Q: The target is a Halobacterial output domain-containing protein from Haloarculaceae.

Target sequence: MGETSGGLSEQIVYRVATATNSDVTELPPLHDSIDPNALETTVEGMSGGAISFRYAGHEVTVAQDGTISLEEQPTSSFTAELAP

Starting nanobody, numbered sequentially: QVQLQESGGGLVQAGGSLRLSCAASGRSIRDLIVGWYRQAPGKEREFVATIAYKDVTIRADSVKGRFTISRDNAKNTVYLQMNSLKPEDTAVYYCAARERSGSTGFIKEENADYWGQGTQVTVSS

Predicted starting complex, target first:
């Protein structure tokens, strides 16, 4: 990964905005879901692994190398379709 | 003081699932960072996963996509759901907890203050 200005928090917001085809100003503030400074400090201090948290209808996963993955969390999938 | 009691271990075939439970007493798990570690025979103890403030989770790469940590504050219990189990997951699994720092919501899982006695998980091929 090349260096990006604006840090990890801005990358997360941008990725979610892109995934939802939204302007970044339409998304909730990241700090309502996770302390952005604590997130960066933890990722920098990890020796492998990943952190996951919920943000703007997605499960966000940040790997130790800074890779960001998104998983959409549709409300209907956990209530009915997986029951036997 | 905090006491941790693991349960849910056992023998399972490869590809199977188990759910481990760690019931805490003495403190609310809302005020703790709780995690799972495992130790296979002849190996050093290995971090598996932790759950912290606002259900932020950290997990090891070796369990990616297979293990999920969660908690139920009403039952004061943390769970480790283990799917797609492999023989290399065979180990004693320990619940560990530490005091939540007042200044940060994400504390490294090292330096646990409390440990359970462990529960054996054995995955046969």
């Amino acid at each position: 990964m090349g260096e990006t200005s604006g840090g990890l928090s801005e990358q997360i917001v941008y990725r979610v905005a892109t995934a939802t085809n939204s302007d970044v100003t339409e998304l909730p503030p990241l700090h309502d879901s996770i302390d952005p400074n604590a997130l960066e400090t933890t990722v920098e201090g990890m020796s492998g692994g990943a952190i996951s948290f919920r943000y703007a209808g997605h499960e966000v996963t940040v790997a130790q190398d800074g890779t960001i993955s998104l998983e959409e969390q549709p409300t209907s999938s956990f209530t009915a379709e997986l029951a036997p | 003081q905090v006491q941790l009691q693991e349960s849910g271990g056992g023998l399972v075939q490869a590809g199977g699932s188990l759910r481990l439970s760690c019931a805490a007493s003495g403190r609310s798990i809302r005020d703790l960072i709780v995690g799972w570690y495992r130790q296979a025979p002849g190996k050093e103890r290995e971090f598996v996963a932790t759950i912290a403030y606002k259900d932020v989770t950290i997990r090891a790469d070796s369990v990616k996509g297979r293990f999920t940590i969660s908690r139920d504050n009403a039952k004061n219990t943390v769970y480790l759901q283990m799917n797609s189990l492999k023989p290399e997951d065979t180990a004693v699994y320990y619940c560990a907890a530490r005091e939540r720092s007042g200044s940060t919501g994400f504390i490294k899982e090292e330096n646990a203050d409390y440990w359970g006695q462990g529960t054996q998980v054995t995955v046969s091929s």

A: All structures and binding effects here are computed predictions, not measurements.

Q: What happens with binder Lys54 to Ile and Thr57 to Ile, both in CDR2?

A: The pair is predicted to diminish binding sharply. In the starting design, our baseline, Lys54 hydrogen bonds to the backbone of target Asp32 and rests against Ser33, while binder Thr57 pairs backbone to backbone with target Ser52. The mutant has no reliable placement, so its contacts are unknown.

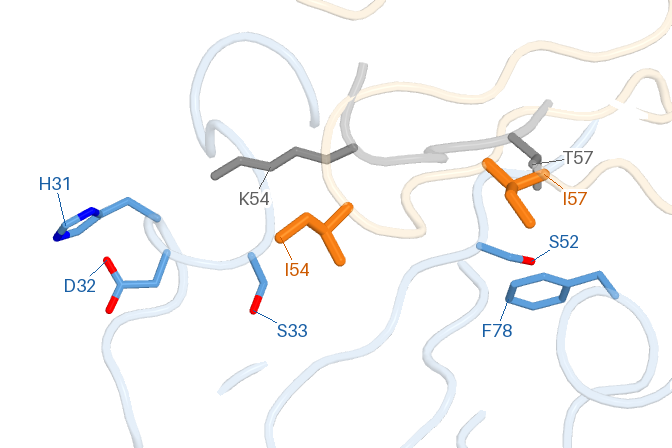
Lys54 to Ile and Thr57 to Ile, with old side chains gray, new ones orange, and target residues including Asp32, Ser33 and Ser52 blue. Dashes in these pictures mark polar contacts in a single prediction; the text goes by what most predictions agree on, which may be fewer bonds.

Q: And Thr57 to Asp with Arg59 to Ser?

A: This mutant underperforms badly in silico. Binder Thr57 and Arg59 form backbone hydrogen bonds with Ser52 and Ala50 on a target strand. Aspartate generally suits strands poorly and might disturb that pairing, but the mutant's pose is too uncertain to tell.

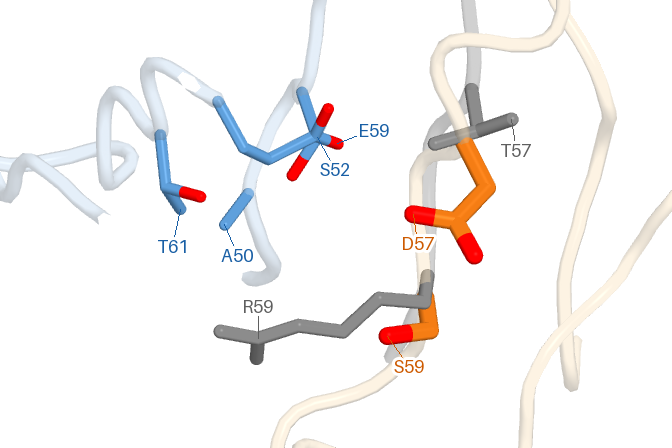
Thr57 to Asp and Arg59 to Ser, overlaid on the baseline pose near target Ala50 and Ser52.

Q: What about Val56 to Trp in CDR2, with Phe106 to Leu in CDR3?

A: Together they are expected to enhance affinity, and this mutant becomes the baseline. Trp56 keeps valine's contacts with target Ile34 and Phe53 and adds Ala38, Thr42 and Ile51. Phe106 lies against target Ile34, Ala38, Leu39 and Thr42, whereas Leu106 meets Thr42, Gly45 and Met46.

The pose shifts: binder Ile58 moves from target Ile51 to Thr42, and binder Lys54 and Thr104 gain hydrogen bonds to the target's His31 backbone and Thr42, respectively. Fuller coverage of this largely nonpolar surface may help, though neither substitution can be credited alone.

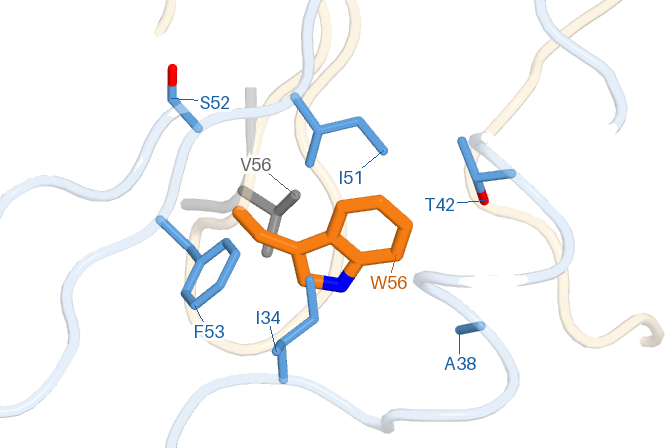
Val56 to Trp among target Ile34, Ala38, Thr42, Ile51 and Phe53.

Q: How do Ser103 to Arg and Leu106 to Ile fare in CDR3?

A: They are predicted to diminish binding. Ser103 grazes the target around Ala38 and Thr41, while arginine finds no lasting partner. Ile106 keeps target Thr42 but loses Gly45 and Met46, perhaps because it branches closer to the backbone than leucine.

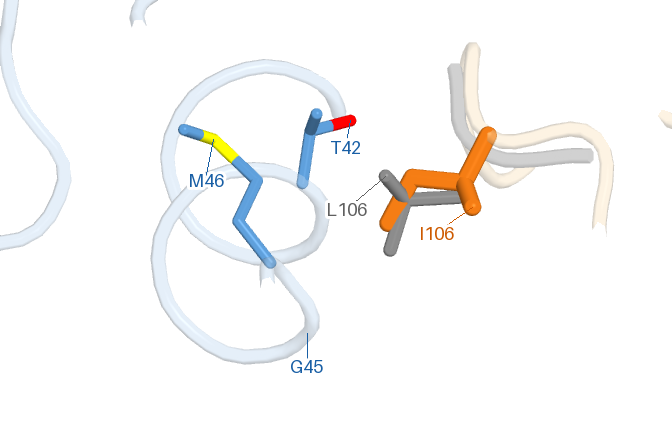
Leu106 to Ile beside target Thr42, Gly45 and Met46.

Q: What of Arg59 to Ile with Thr104 to Asn?

A: These are expected to reduce affinity greatly. Ile59 preserves the backbone bond to target Ala50, but Asn104 loses threonine's hydrogen bond to target Thr42 and only brushes Ala38. That loss may contribute, or arginine may matter in a way the contacts don't show.

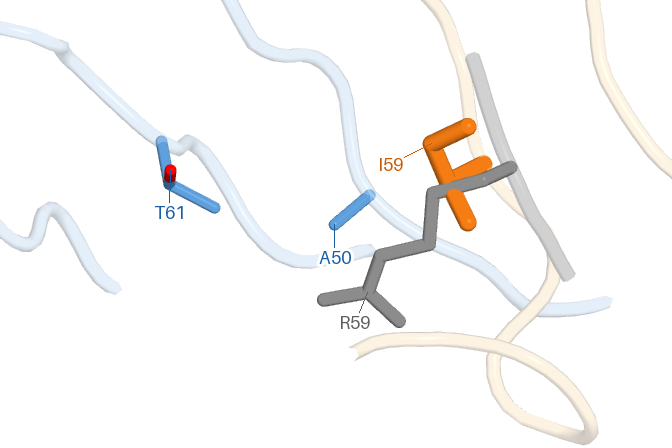
Arg59 to Ile near target Ala50 and Thr61.

Q: And Ile58 to Tyr with Gly105 to Thr?

A: The mutant underperforms the baseline in silico. Tyr58 leaves target Thr42 for Met46, Gly49 and Ala50, and hydrogen bonds to the Gly48 backbone. Binder Thr105 keeps glycine's backbone bond to target Thr42 and adds one from its side chain, while binder Lys54 loses target His31. Extra hydrogen bonds need not help, since polar groups give up water to form them.

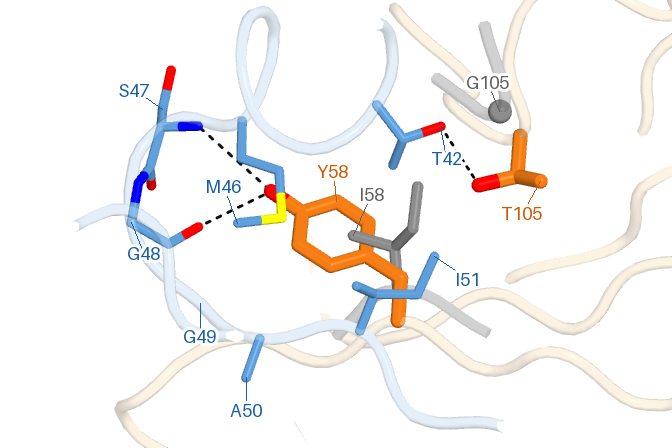
Ile58 to Tyr and Gly105 to Thr with target Thr42, Met46, Gly48, Gly49 and Ala50.

Q: What do Asp55 to His and Leu106 to Asp do?

A: They are predicted to diminish binding severely. Position 55 in CDR2 stays peripheral, trading a faint contact with target Ser52 for one with Leu82. Asp106 loses leucine's packing, possibly because a charge is costly to bury there. The pose shifts, and binder Trp56 and Gly105 both lose target Thr42.

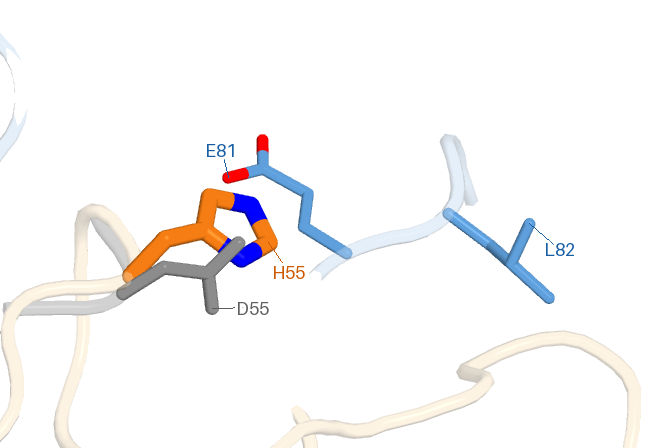
Asp55 to His near target Glu81 and Leu82.

Q: How about Trp56 to Thr, Thr104 to His and Gly105 to Leu?

A: This combination outperforms the baseline in silico and replaces it. Thr56 retains only target Ile51 and Phe53, while binder Ile58 regains Ile51. His104 exchanges the hydrogen bond to target Thr42 for packing against Thr41, and Leu105 keeps the backbone bond to Thr42. Binder Lys54 loses target His31. These contacts don't clearly explain the gain.

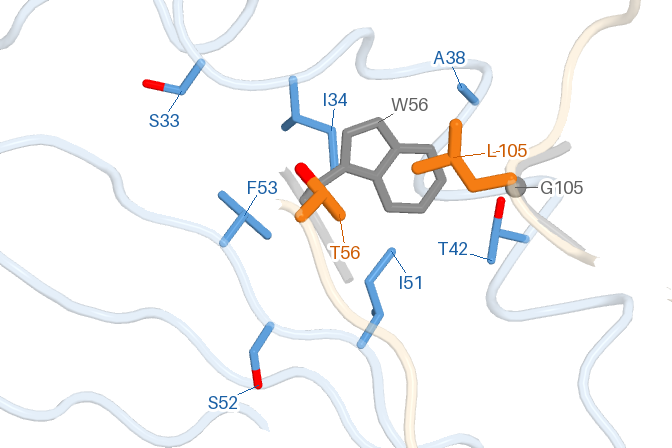
Trp56 to Thr and Gly105 to Leu with target Ile34, Ala38, Thr42, Ile51 and Phe53.

Q: What follows from Arg59 to Tyr, His104 to Tyr and Leu105 to Gly?

A: The set is expected to reduce affinity steeply. The baseline residues engage target Ala50, Thr41 and Thr42, respectively, so both the strand and helix contacts are at stake. Without a dependable pose for the mutant, the cause stays open.

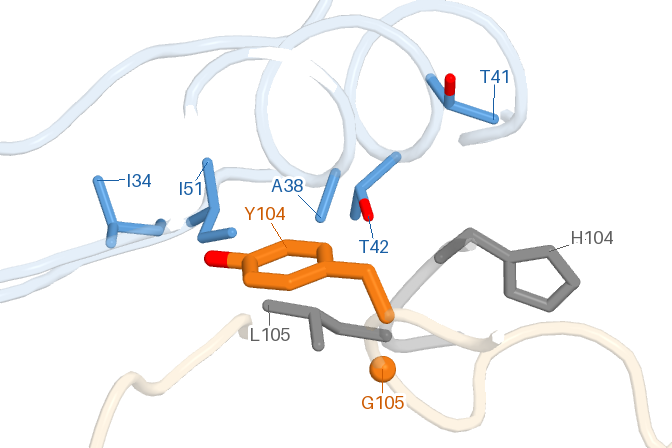
His104 to Tyr and Leu105 to Gly, overlaid on the baseline pose near target Ala38, Thr41 and Thr42.

Q: And Lys54 to Asn with Ile58 to His?

A: In silico, it underperforms by a wide margin. Asn54 bonds to the backbone of target Ser33 instead of Asp32, and His58 leaves target Thr42 and Ile51 for Met46 and Ala50. The pose shifts, costing CDR3 its contacts with target Thr41 and Gly45 and its backbone bond to Thr42. Polar histidine may fit isoleucine's site poorly.

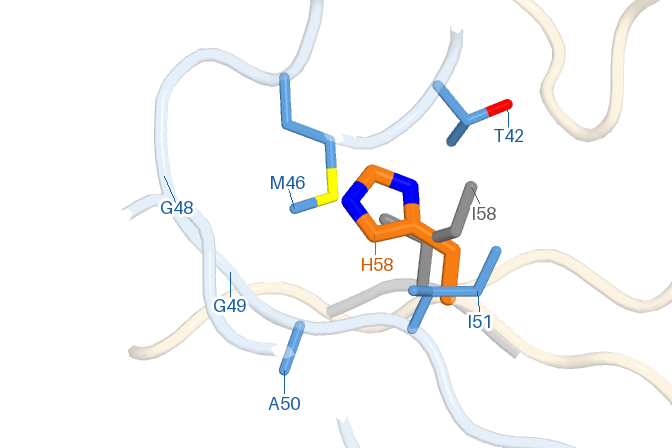
Ile58 to His among target Thr42, Met46, Ala50 and Ile51.

Q: What about Ile58 to Leu with Ser103 to Asn?

A: The pair is predicted to diminish binding. Leu58 keeps target Thr42 and Ile51 and adds Met46, and Asn103 hydrogen bonds to target Asp35 where serine only skims the surface. Binder Leu105 gains packing, but CDR3 again loses Thr41, Gly45 and the backbone bond to Thr42 on the target, which may outweigh the additions.

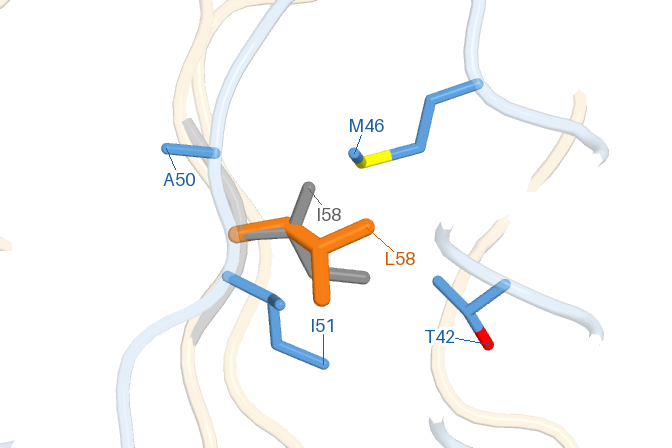
Ile58 to Leu with target Thr42, Met46 and Ile51.

Q: How do Tyr53 to Met, Lys54 to Tyr and Ile58 to Phe compare?

A: These CDR2 substitutions are expected to reduce affinity substantially. Met53 loses a faint contact with target Ala38. Tyr54 still touches target Ser33 but lacks lysine's bond to Asp32. Phe58 keeps target Ile51 but trades Thr42 for Met46, Gly49 and Ala50. Binder Leu106 loses target Gly45 and Met46, perhaps crowded out by the ring.

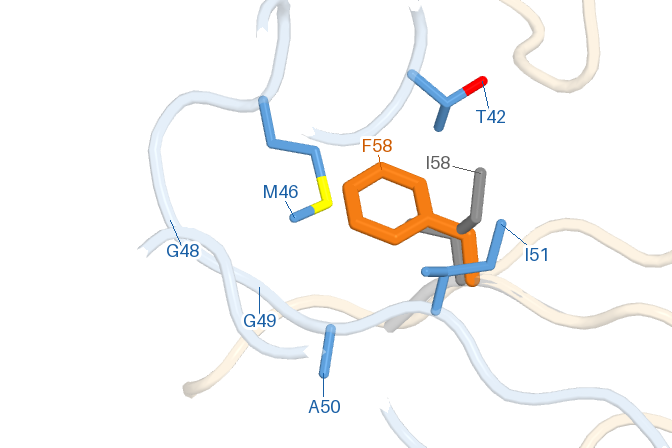
Ile58 to Phe with target Thr42, Met46, Gly49, Ala50 and Ile51.

Q: And Thr56 to Ile with His104 to Thr?

A: They are predicted to boost binding, and both carry into a new baseline. Ile56 adds target Ile34 to Ile51 and Phe53. It branches like threonine but has no hydroxyl, which plausibly suits this hydrophobic patch. Thr104 only grazes target Thr41 and Thr42, giving up histidine's packing, while binder Leu105 settles against Thr42.

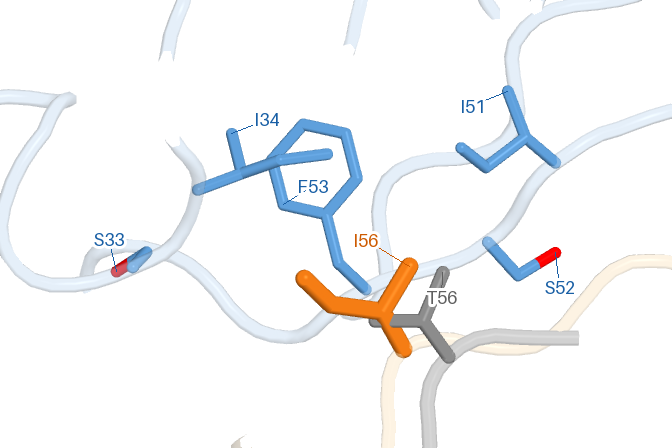
Thr56 to Ile beside target Ile34, Ile51 and Phe53.

Q: What happens with Thr104 to Ser and Leu106 to Asn?

A: Predicted binding is about unchanged, and the baseline stays. Ser104 makes the same light contacts as threonine. Asn106 gives up target Gly45 and Met46 and scarcely reaches Thr42, while binder Leu105 gains target Ile34. That may compensate, or leucine's packing at 106 may be dispensable.

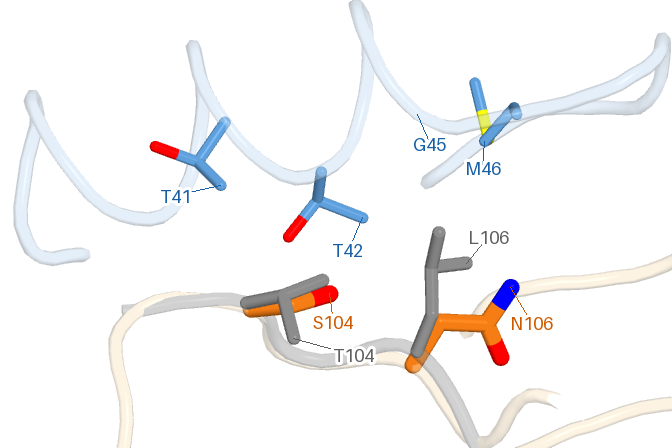
Thr104 to Ser and Leu106 to Asn near target Thr41, Thr42, Gly45 and Met46.

Q: What of Arg30 to Ser in CDR1, with Arg59 to Tyr and Leu106 to Tyr?

A: This mutant heavily underperforms in silico. Neither residue at 30 holds a target contact, and Tyr59 keeps the backbone bond to target Ala50. Tyr106 retains target Thr42 and Met46 but loses Gly45, and binder Ile58 loses Thr42. New hydrogen bonds from binder Tyr53 to the target's Asp35 backbone and from binder Thr104 to target Thr42 don't rescue it.

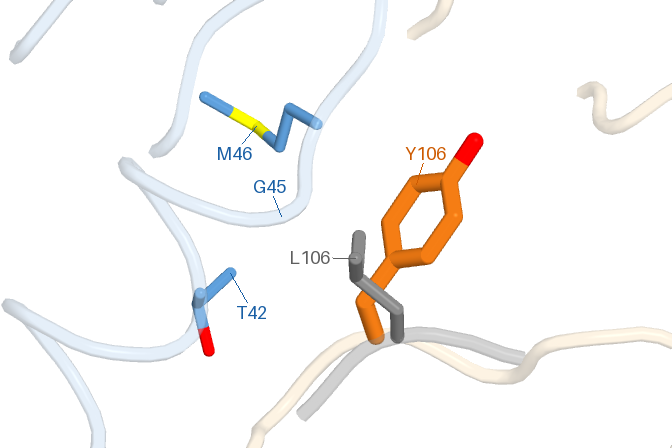
Leu106 to Tyr beside target Thr42, Gly45 and Met46.

Q: And Arg59 to Tyr with Thr104 to Tyr?

A: These are predicted to diminish binding strongly. Tyr104 lies more fully against target Thr41 and Thr42, binder Ser103 gains target Ala38, and the backbone bond at 59 survives. Yet binder Ile58 again loses target Thr42, suggesting that Tyr59, shared with the previous mutant, may unsettle its neighbor.

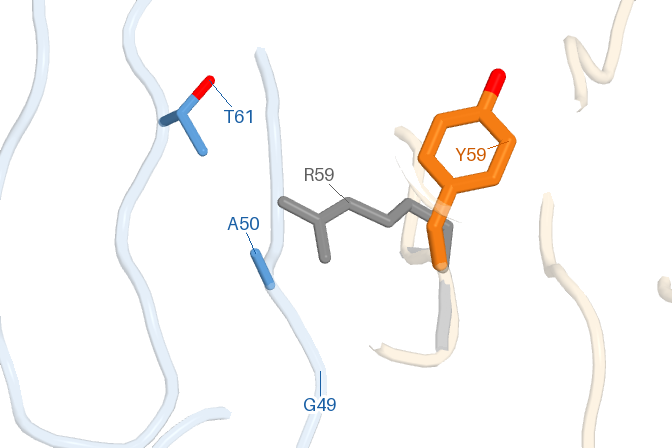
Arg59 to Tyr near target Gly49, Ala50 and Thr61.

Q: How about Ile56 to Leu, Arg59 to Gln and Ser103 to Phe?

A: The combination is expected to reduce affinity. Leu56 holds target Ile34 and Phe53 but loses Ile51, Gln59 keeps the bond to target Ala50, and Phe103 replaces serine's glancing contacts with packing against target Asn37 and Thr41. Either a poorer fit at 56 or the missing arginine could be responsible.

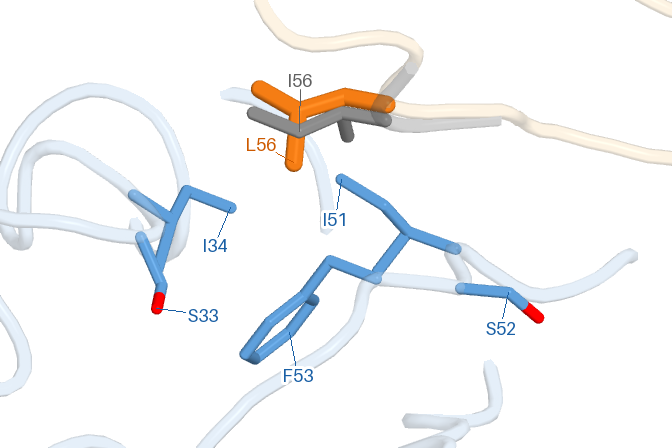
Ile56 to Leu beside target Ile34, Ile51 and Phe53.

Q: Which design ranks highest overall?

A: The current baseline, which far outperforms the start in silico and has a confidently modeled interface. It differs from the start by Val56 to Ile, Gly105 to Leu and Phe106 to Leu.

Its sequence: QVQLQESGGGLVQAGGSLRLSCAASGRSIRDLIVGWYRQAPGKEREFVATIAYKDITIRADSVKGRFTISRDNAKNTVYLQMNSLKPEDTAVYYCAARERSGSTLLIKEENADYWGQGTQVTVSS

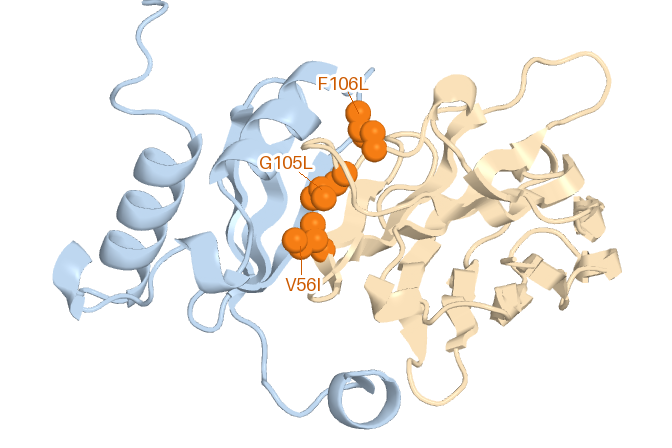
The whole final complex, with the target pale blue, the binder pale orange and side chains that differ from the start as orange spheres.

Q: What does this target want from a binder?

A: The predictions favor a CDR2 that pairs with the target's strand, binder Thr57 with Ser52 and binder Arg59 with Ala50. On either side, binder Lys54 and framework Asp61 hydrogen bond to the target backbone at Asp32 and Gly49.

For packing, they favor branched hydrophobic side chains: Ile56 against target Ile34, Ile51 and Phe53, and Ile58 between target Thr42 and Ile51. In CDR3, Leu105 covers Ala38 and Thr42 on the target helix and bonds to Thr42 through its backbone, while Leu106 reaches target Gly45 and Met46. Positions 104 and 106 have some latitude, since serine and asparagine together are tolerated.

The predictions argue against rings or leucine at 58, aspartate at 106, and replacing Lys54, Thr57 or Arg59, even where the backbone bond at 59 survives. Each of those substitutions comes with others, so these cautions are inferences from combinations.